The target is a bacterial transcriptional regulator of the CarD family.

Target sequence: MVFECGHKVVHKTHGVGEIQGTEILELGGHQQDYYILKIISTGLKVRFPKQSSQQIVRSLVSELEINKIFEIISSPAKSYSMVWNRRKKEFNEKINSGSIFEIAEVYRDLKNKTDGKELSFGEKEMMEKAKARLVSEIAAARSVSDDEISGLIDETKVS

Starting minibinder, 64 residues: QNIPAFDDAEAIKAMYKFVLEGRKQGKSKKQIRKELIELLRKNGYDYVSDAYIDHAFYLVFENN

A model of the two together, with the target as the first chain:
């Protein structure tokens, strides 16, 4: 797949970005061609190899996928019996998986927690990281502000 | 905590060199991959996707 400058894609671990161009890196006597992607939320420029694009980036979410995201975040949280260090590792793996649906599950499980306890600092930080990814991807796909999507997510209740 | 942004061009080169060095030392692909993953985790880069690691292995073992 060929991307043009200005094309928006989702880097699976960094989030929504805009294609800036290409660069050639020489590695072991071979020239390898990379896209340069500017991450919208941070301004960070990251590279991904052209031949591995499908494994590293994906298209913006569709309306069908957005509907599924809201279905997930409105569903009851799953119960976890493991200690925080192992749960934190699992949540980090889900956030970095490249699946927006797994990111939605992390947000759901922290936001809709049913044990009556307030979130710890670490849990709150994780929830906000997951929320930021959901907001930026949906906002980019709908061409609307992050604030609008953040409000919609905040208004979503367990059903 | 959030992990600081890194210069991924340097990370791409570093992963390539790490895999190449492991090959030169006669390590198996499985051993090199395990060590690279542990190194990335130790340095706070556990968000680097398997696709970047696979790319480094491709360059060392397949793209010649």
């Amino acid at each position: 797949m060929v991307f043009e400058c200005g094309h928006k894609v989702v880097h699976k671990t960094h989030g929504v970005g805009e294609i800036q161009g290409t660069e050639i890196l020489e590695l072991g006597g071979h020239q390898q061609d990379y896209y340069i992607l500017k991450i919208i939320s941070t301004g960070l420029k990251v590279r991904f190899p052209k031949q591995s694009s499908q494994q590293i980036v994906r298209s913006l979410v569709s309306e069908l996928e957005i509907n599924k995201i809201f279905e997930i975040i409105s569903s009851p949280a799953k119960s976890y019996s493991m200690v925080w260090n192992r749960r934190k590792k699992e949540f980090n793996e889900k956030i970095n998986s490249g699946s927006i649906f797994e990111i939605a599950e992390v947000y759901r499980d922290l936001k809709n927690k049913t044990d009556g306890k307030e979130l710890s600092f670490g849990e709150k930080e994780m929830m906000e990281k997951a929320k930021a990814r959901l907001v930026s991807e949906i906002a980019a796909a709908r061409s609307v502000s992050d604030d609008e999507i953040s409000g919609l997510i905040d208004e979503t209740k367990v059903s | 905590q959030n992990i600081p942004a890194f210069d991924d061009a340097e990370a791409i080169k570093a992963m390539y060199k790490f895999v190449l060095e492991g090959r030169k030392q006669g390590k198996s692909k499985k051993q090199i991959r395990k060590e690279l993953i542990e190194l990335l985790r130790k340095n706070g880069y556990d968000y680097v996707s398997d696709a970047y690691i696979d790319h480094a292995f491709y360059l060392v073992f397949e793209n010649n």

All structures and binding outcomes here are computed predictions; none is measured.

The first mutant is Y52Q+N64S. Y52, in binder helix 3, hydrogen-bonds to target H11 and the R47 backbone and lies against F48 and I56; the binder's terminal N64 grazes target H30. For binding to the target, the pair is predicted to be harmful, and the starting design remains the incumbent. No reliable binding mode emerges, plausibly because glutamine cannot replace the ring's hydrophobic surface.

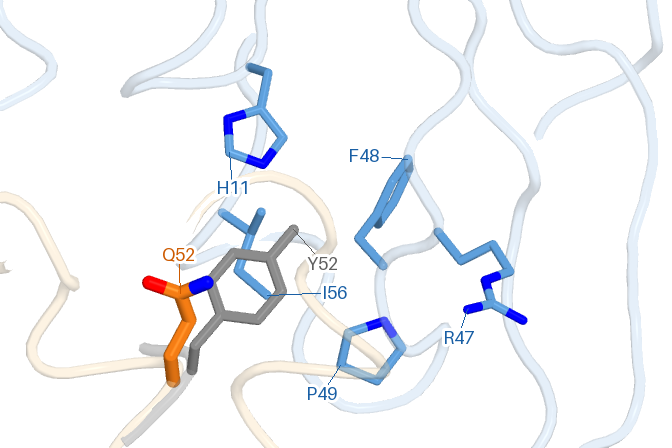
Y52Q near target H11, R47, F48 and I56, with the old side chain gray, the new one orange and target residues blue. In every panel, a dashed line is a polar contact in that particular model; the text goes by what most predictions agree on, which may be fewer bonds.

D8E+Y52Q combines the same glutamine with a longer acid at loop residue D8, which touches target V46 and holds R47 by a salt bridge and a hydrogen bond to its backbone. Owing to these mutations, the modelled complex weakens. Its geometry is uncertain; the missing tyrosine is again a suspect, though not isolated.

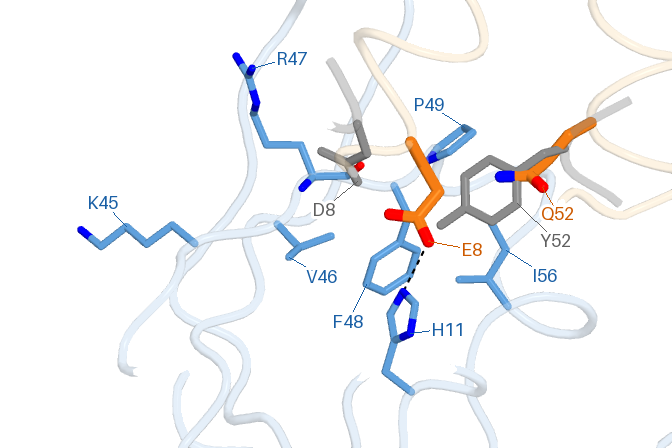
D8E+Y52Q beside target H11, V46, R47 and F48.

In Y16Q+D46L, the original helix 1 tyrosine rests on target L27 and G28, while the loop aspartate skims target N96. The takeaway is that predicted binding deteriorates. The binder has no dependable placement, perhaps because polar glutamine covers the target leucine poorly.

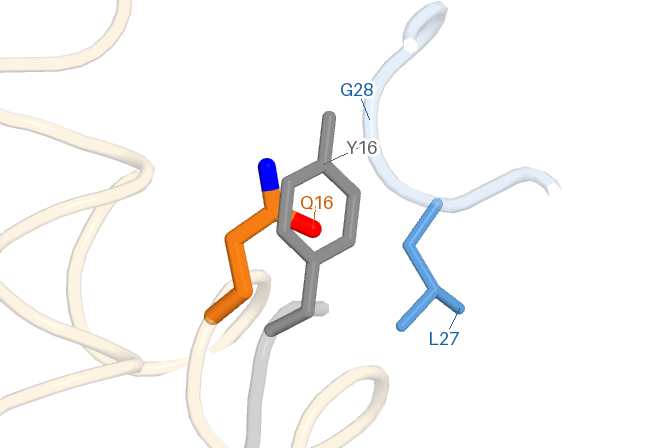
Y16Q beside target L27 and G28.

A5W+K13W enlarges a loop alanine touching target L44 and a helix 1 lysine touching target L27. With both tryptophans in place, the target is expected to be engaged worse than by the incumbent. New contacts cannot be assigned, but either bulky ring could crowd the interface.

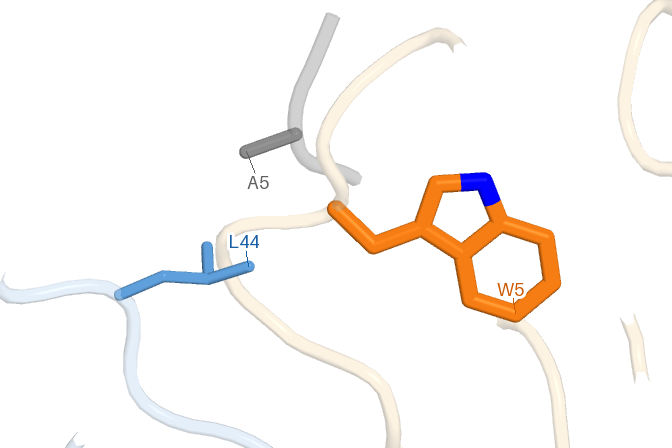
A5W beside target L44.

A9Q+I12V alters helix 1, where A9 meets target R47 and I12 meets target L25 and Y34. This mutant is dropped as a worse predicted binder. Its position is unresolved; glutamine may need too much room, or valine may fall short of the hydrophobic patch.

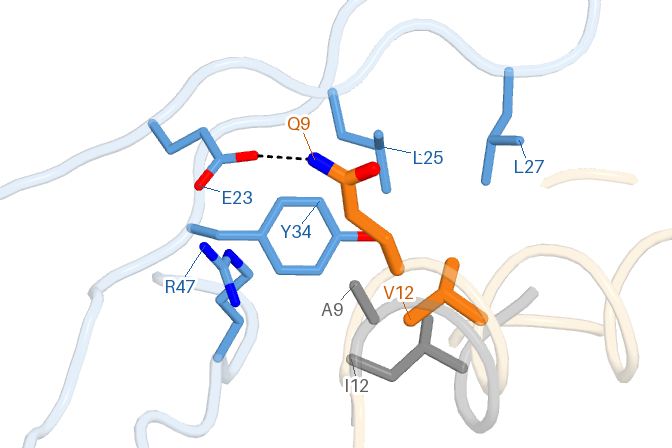
A9Q+I12V beside target L25, Y34 and R47.

Q1N+H55A+N64L changes both termini, which make little or no contact, and H55 in helix 3, which hydrogen-bonds to target Y34 and leans on Y34 and P49. Checked in silico, it looks like a downgrade. No convincing complex forms, and removal of the histidine ring is the likeliest cause.

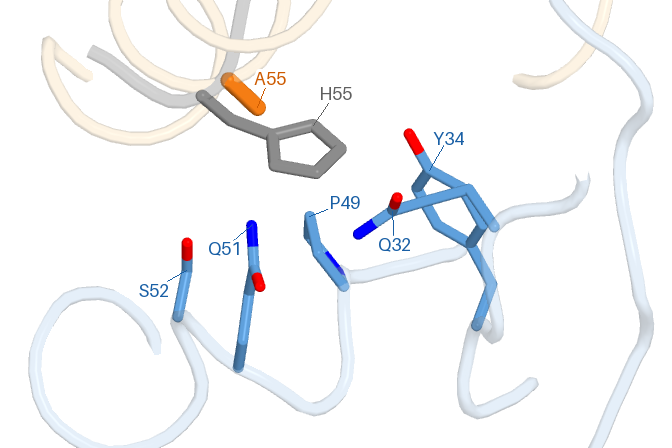
H55A beside target Y34 and P49.

D8V+I12L replaces the aspartate paired with target R47 and the isoleucine against target L25 and Y34. For predicted binding, the combination is harmful. The docking is too uncertain to interpret, although valine cannot form a salt bridge and leucine branches differently from isoleucine.

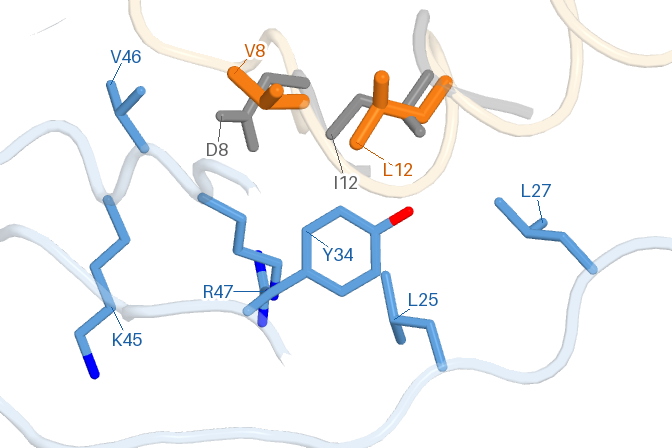
D8V+I12L beside target L25, Y34 and R47.

D8E+I12M revisits these partners of target R47, L25 and Y34, keeping one acidic and the other hydrophobic. Owing to the pair, the computed complex weakens. It lacks a well-defined arrangement, suggesting that shape matters at one or both sites, beyond chemical class.

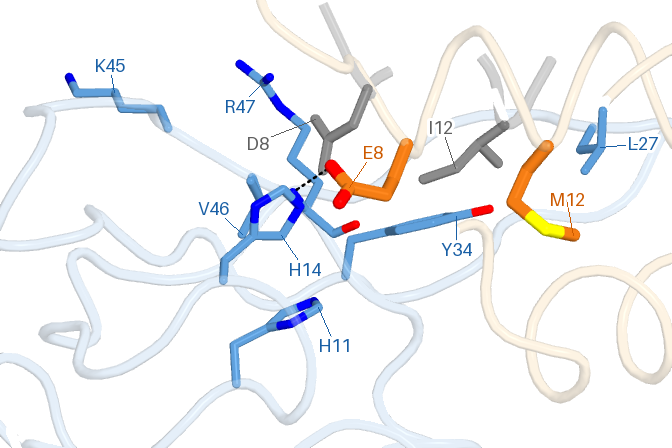
D8E+I12M beside target Y34, V46 and R47.

A9G+Y52F removes the methyl touching target R47 and the hydroxyl that bonds to target H11 and the R47 backbone. The upshot is that modelled binding deteriorates. No trustworthy orientation is found; the lost hydrogen bonds or a helix loosened by glycine could be responsible.

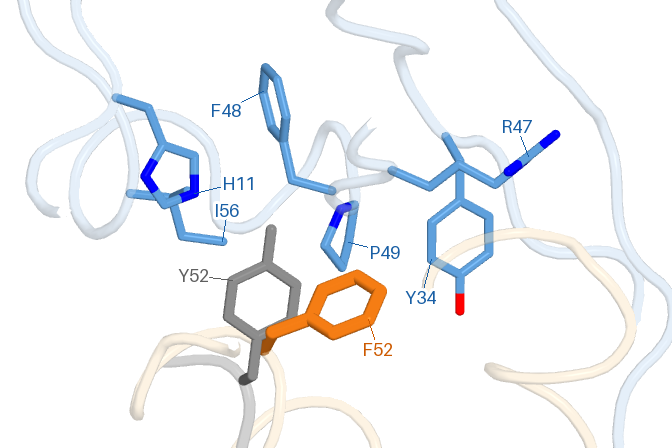
Y52F beside target H11, R47 and F48.

L59I+N64Q changes a helix 3 leucine lying on target L27 and Q32, and the terminal asparagine near target H30. With these in place, the target is predicted to be engaged better than by the incumbent, and both are carried forward. I59 keeps the same partners and Q64 has no steady one, so the contacts do not explain the gain.

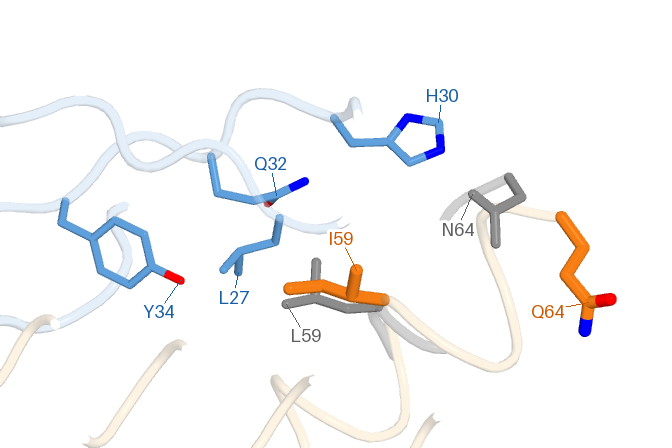
L59I+N64Q beside target L27, H30 and Q32.

I12V+N63A shortens I12, now against target L25, Y34 and R47, and N63 in helix 3, against target H30. The mutant is dropped, with far worse predicted binding. It cannot be placed reliably. Both mutants containing I12V fare badly, hinting that valine underfills this site, though neither tests it alone.

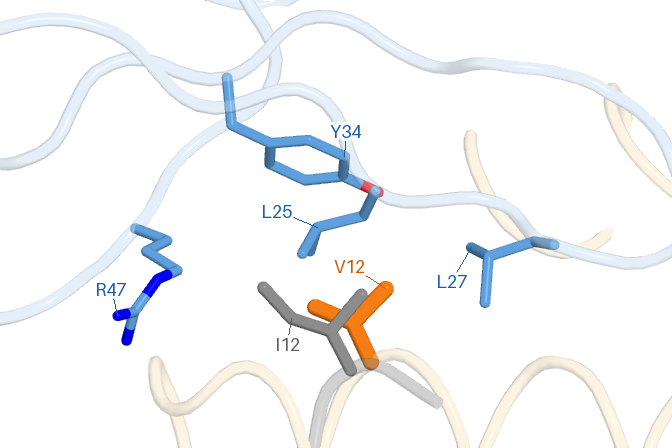
I12V beside target L25, Y34 and R47.

S49P+N63L replaces a loop serine that brushes target I56 and the asparagine on target H30. In silico this looks like an upgrade, and it becomes the incumbent. Binder P49 contacts target T13, while L63 stays on target H30 and adds a hydrogen bond through its own backbone. Binder D7 takes over from D8 at target V46 and the R47 backbone, and also bonds to target H14. Proline may stiffen the loop and leucine may favor the helix, but their effects cannot be separated.

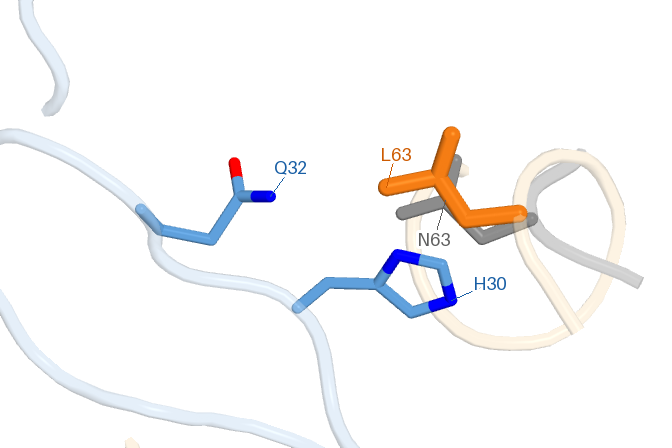
N63L beside target H30 and Q32.

D8S+A11G+M15Q changes D8, by now only grazing target R47, and two helix 1 residues without steady target contact. For predicted binding, the trio is highly beneficial, and all three are retained. S8 still grazes target R47, G11 and Q15 gain no partners, and binder I12 loses its contact with that arginine. These contacts leave the large gain unexplained; a change in how helix 1 sits is one possibility.

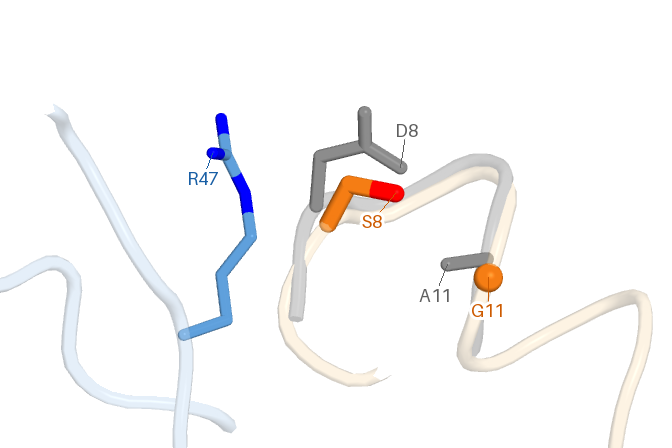
D8S+A11G near target R47.

S8D+Y52W restores the aspartate near target R47 and enlarges the tyrosine that bonds to target H11 and the R47 backbone amid R47, F48 and I56. Owing to these mutations, the modelled complex weakens greatly. D8 remains marginal. W52 lies on target R47, F48 and P49 without the hydrogen bonds, and binder K13 leaves target L27. Together with the glutamine and phenylalanine mutants, this suggests that the site needs both ring and hydroxyl.

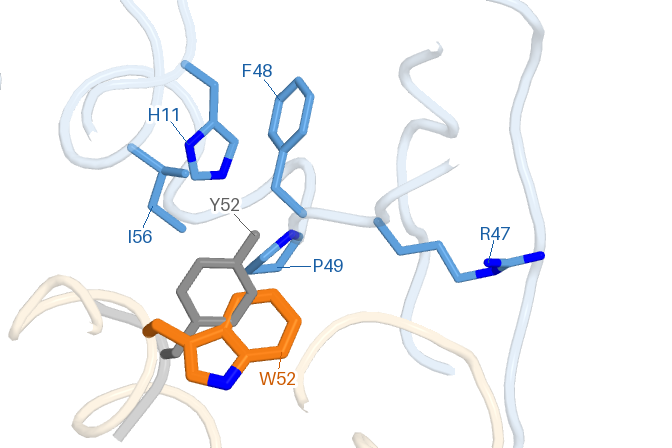
Y52W beside target H11, R47, F48 and P49.

In F6H+I12F+Y47Q, loop residue F6 originally skims target T13 and H14, I12 touches target L25 and Y34, and loop residue Y47 covers target N92, E93 and N96. The takeaway is that computed binding roughly holds steady, so the incumbent stays. F12 additionally reaches target R47 and P49, H6 has no steady contact, and Q47 keeps only target N96. Binder Y16 loses a hydrogen bond to the target G28 backbone, and binder Y52 its packing against target R47. Gains and losses may cancel.

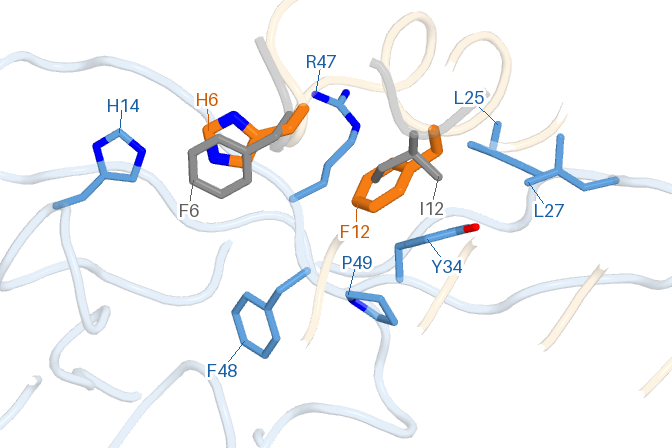
F6H+I12F beside target H14, L25, Y34 and R47.

A9E+P49N replaces the alanine now resting on target L25 and the proline on target T13. With both in place, the target is expected to be engaged far worse than by the incumbent. E9 touches target L25 and R47 but approaches E23, a likely source of charge repulsion. N49 bonds to the target Q55 backbone, while binder I12 and K13 lose target L25 and L27, respectively.

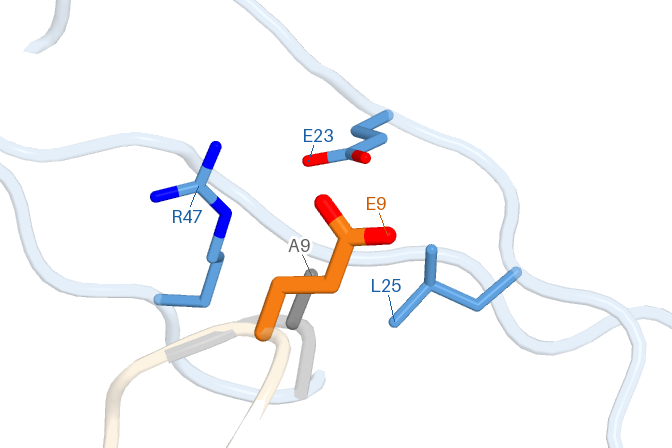
A9E beside target E23, L25 and R47.

A9E+H55E puts acids in place of the alanine on target L25 and the histidine that lies on target Q32, Y34 and P49 and bonds to Y34. This mutant is dropped, being predicted to bind far worse. E9 again nears target E23. E55 keeps target P49 and bonds to Q51, probably a poor exchange for the contacts with Y34 and Q32.

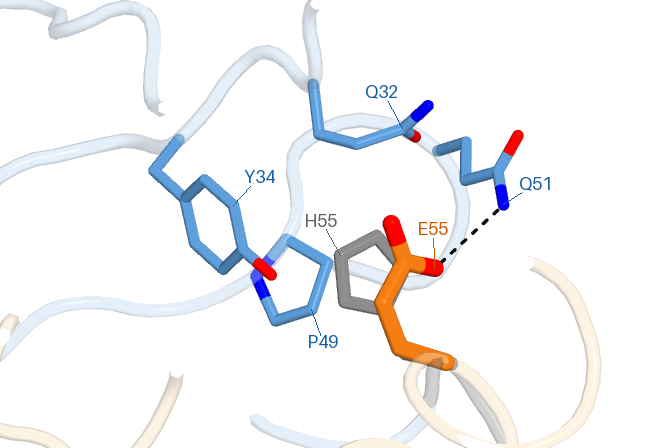
H55E beside target Q32, Y34, P49 and Q51.

P4E+A9E changes a loop proline without steady contact and the same alanine on target L25. Checked computationally, it looks like a downgrade. E4 finds no partner, E9 sits near target E23 while touching L25 and R47, and binder I12 loses target L25. Repulsion at position 9 would fit all three A9E mutants.

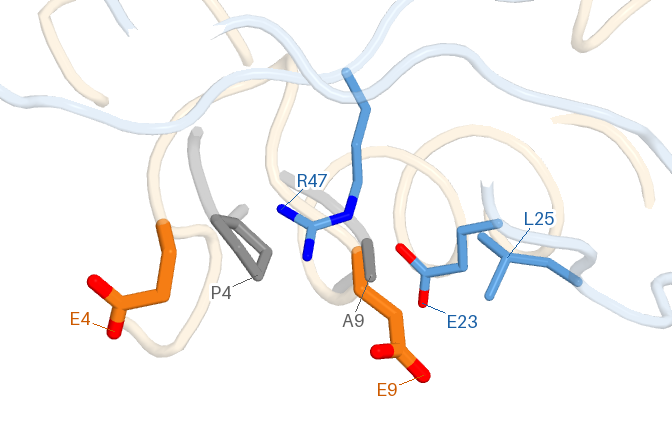
P4E+A9E near target E23, L25 and R47.

The best design overall carries D8S+A11G+M15Q+S49P+L59I+N63L+N64Q. Its interface is confidently modelled, and it is predicted to bind far better than the start.

Final sequence: QNIPAFDSAEGIKAQYKFVLEGRKQGKSKKQIRKELIELLRKNGYDYVPDAYIDHAFYIVFELQ

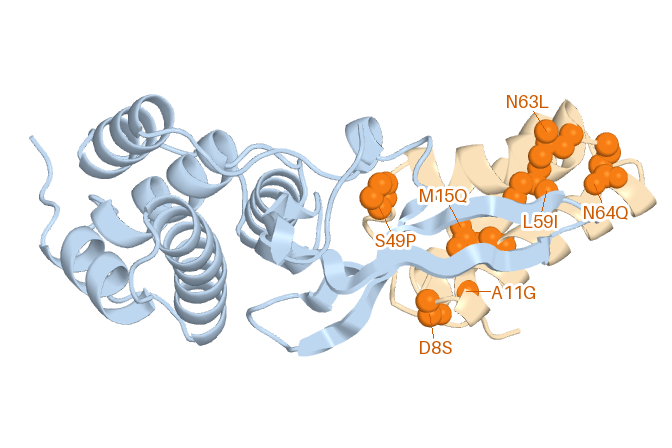
The whole final complex, with the target pale blue, the binder pale orange and side chains that differ from the start as orange spheres.

The predictions favor a binder that engages this target through helices 1 and 3, although no mutation is tested alone. In helix 3, they favor tyrosine at 52, with its ring on target F48 and I56 and its hydroxyl at H11 and the R47 backbone, and histidine at 55 against target Y34. Binder I59 and L63 extend hydrophobic cover over target L27, Q32 and H30. In helix 1, they favor alanine at 9, isoleucine or possibly phenylalanine at 12, and tyrosine at 16, together covering target L25, Y34 and L27. In the loops, binder D7 bonds to target H14 and the R47 backbone, and proline at 49 meets target T13. Binder S8, G11 and Q15 are favored as a set despite little direct contact. The predictions disfavor an acid at 9 beside target E23, valine at 12, paired tryptophans at 5 and 13, and the tested replacements of binder Y16, Y52 and H55.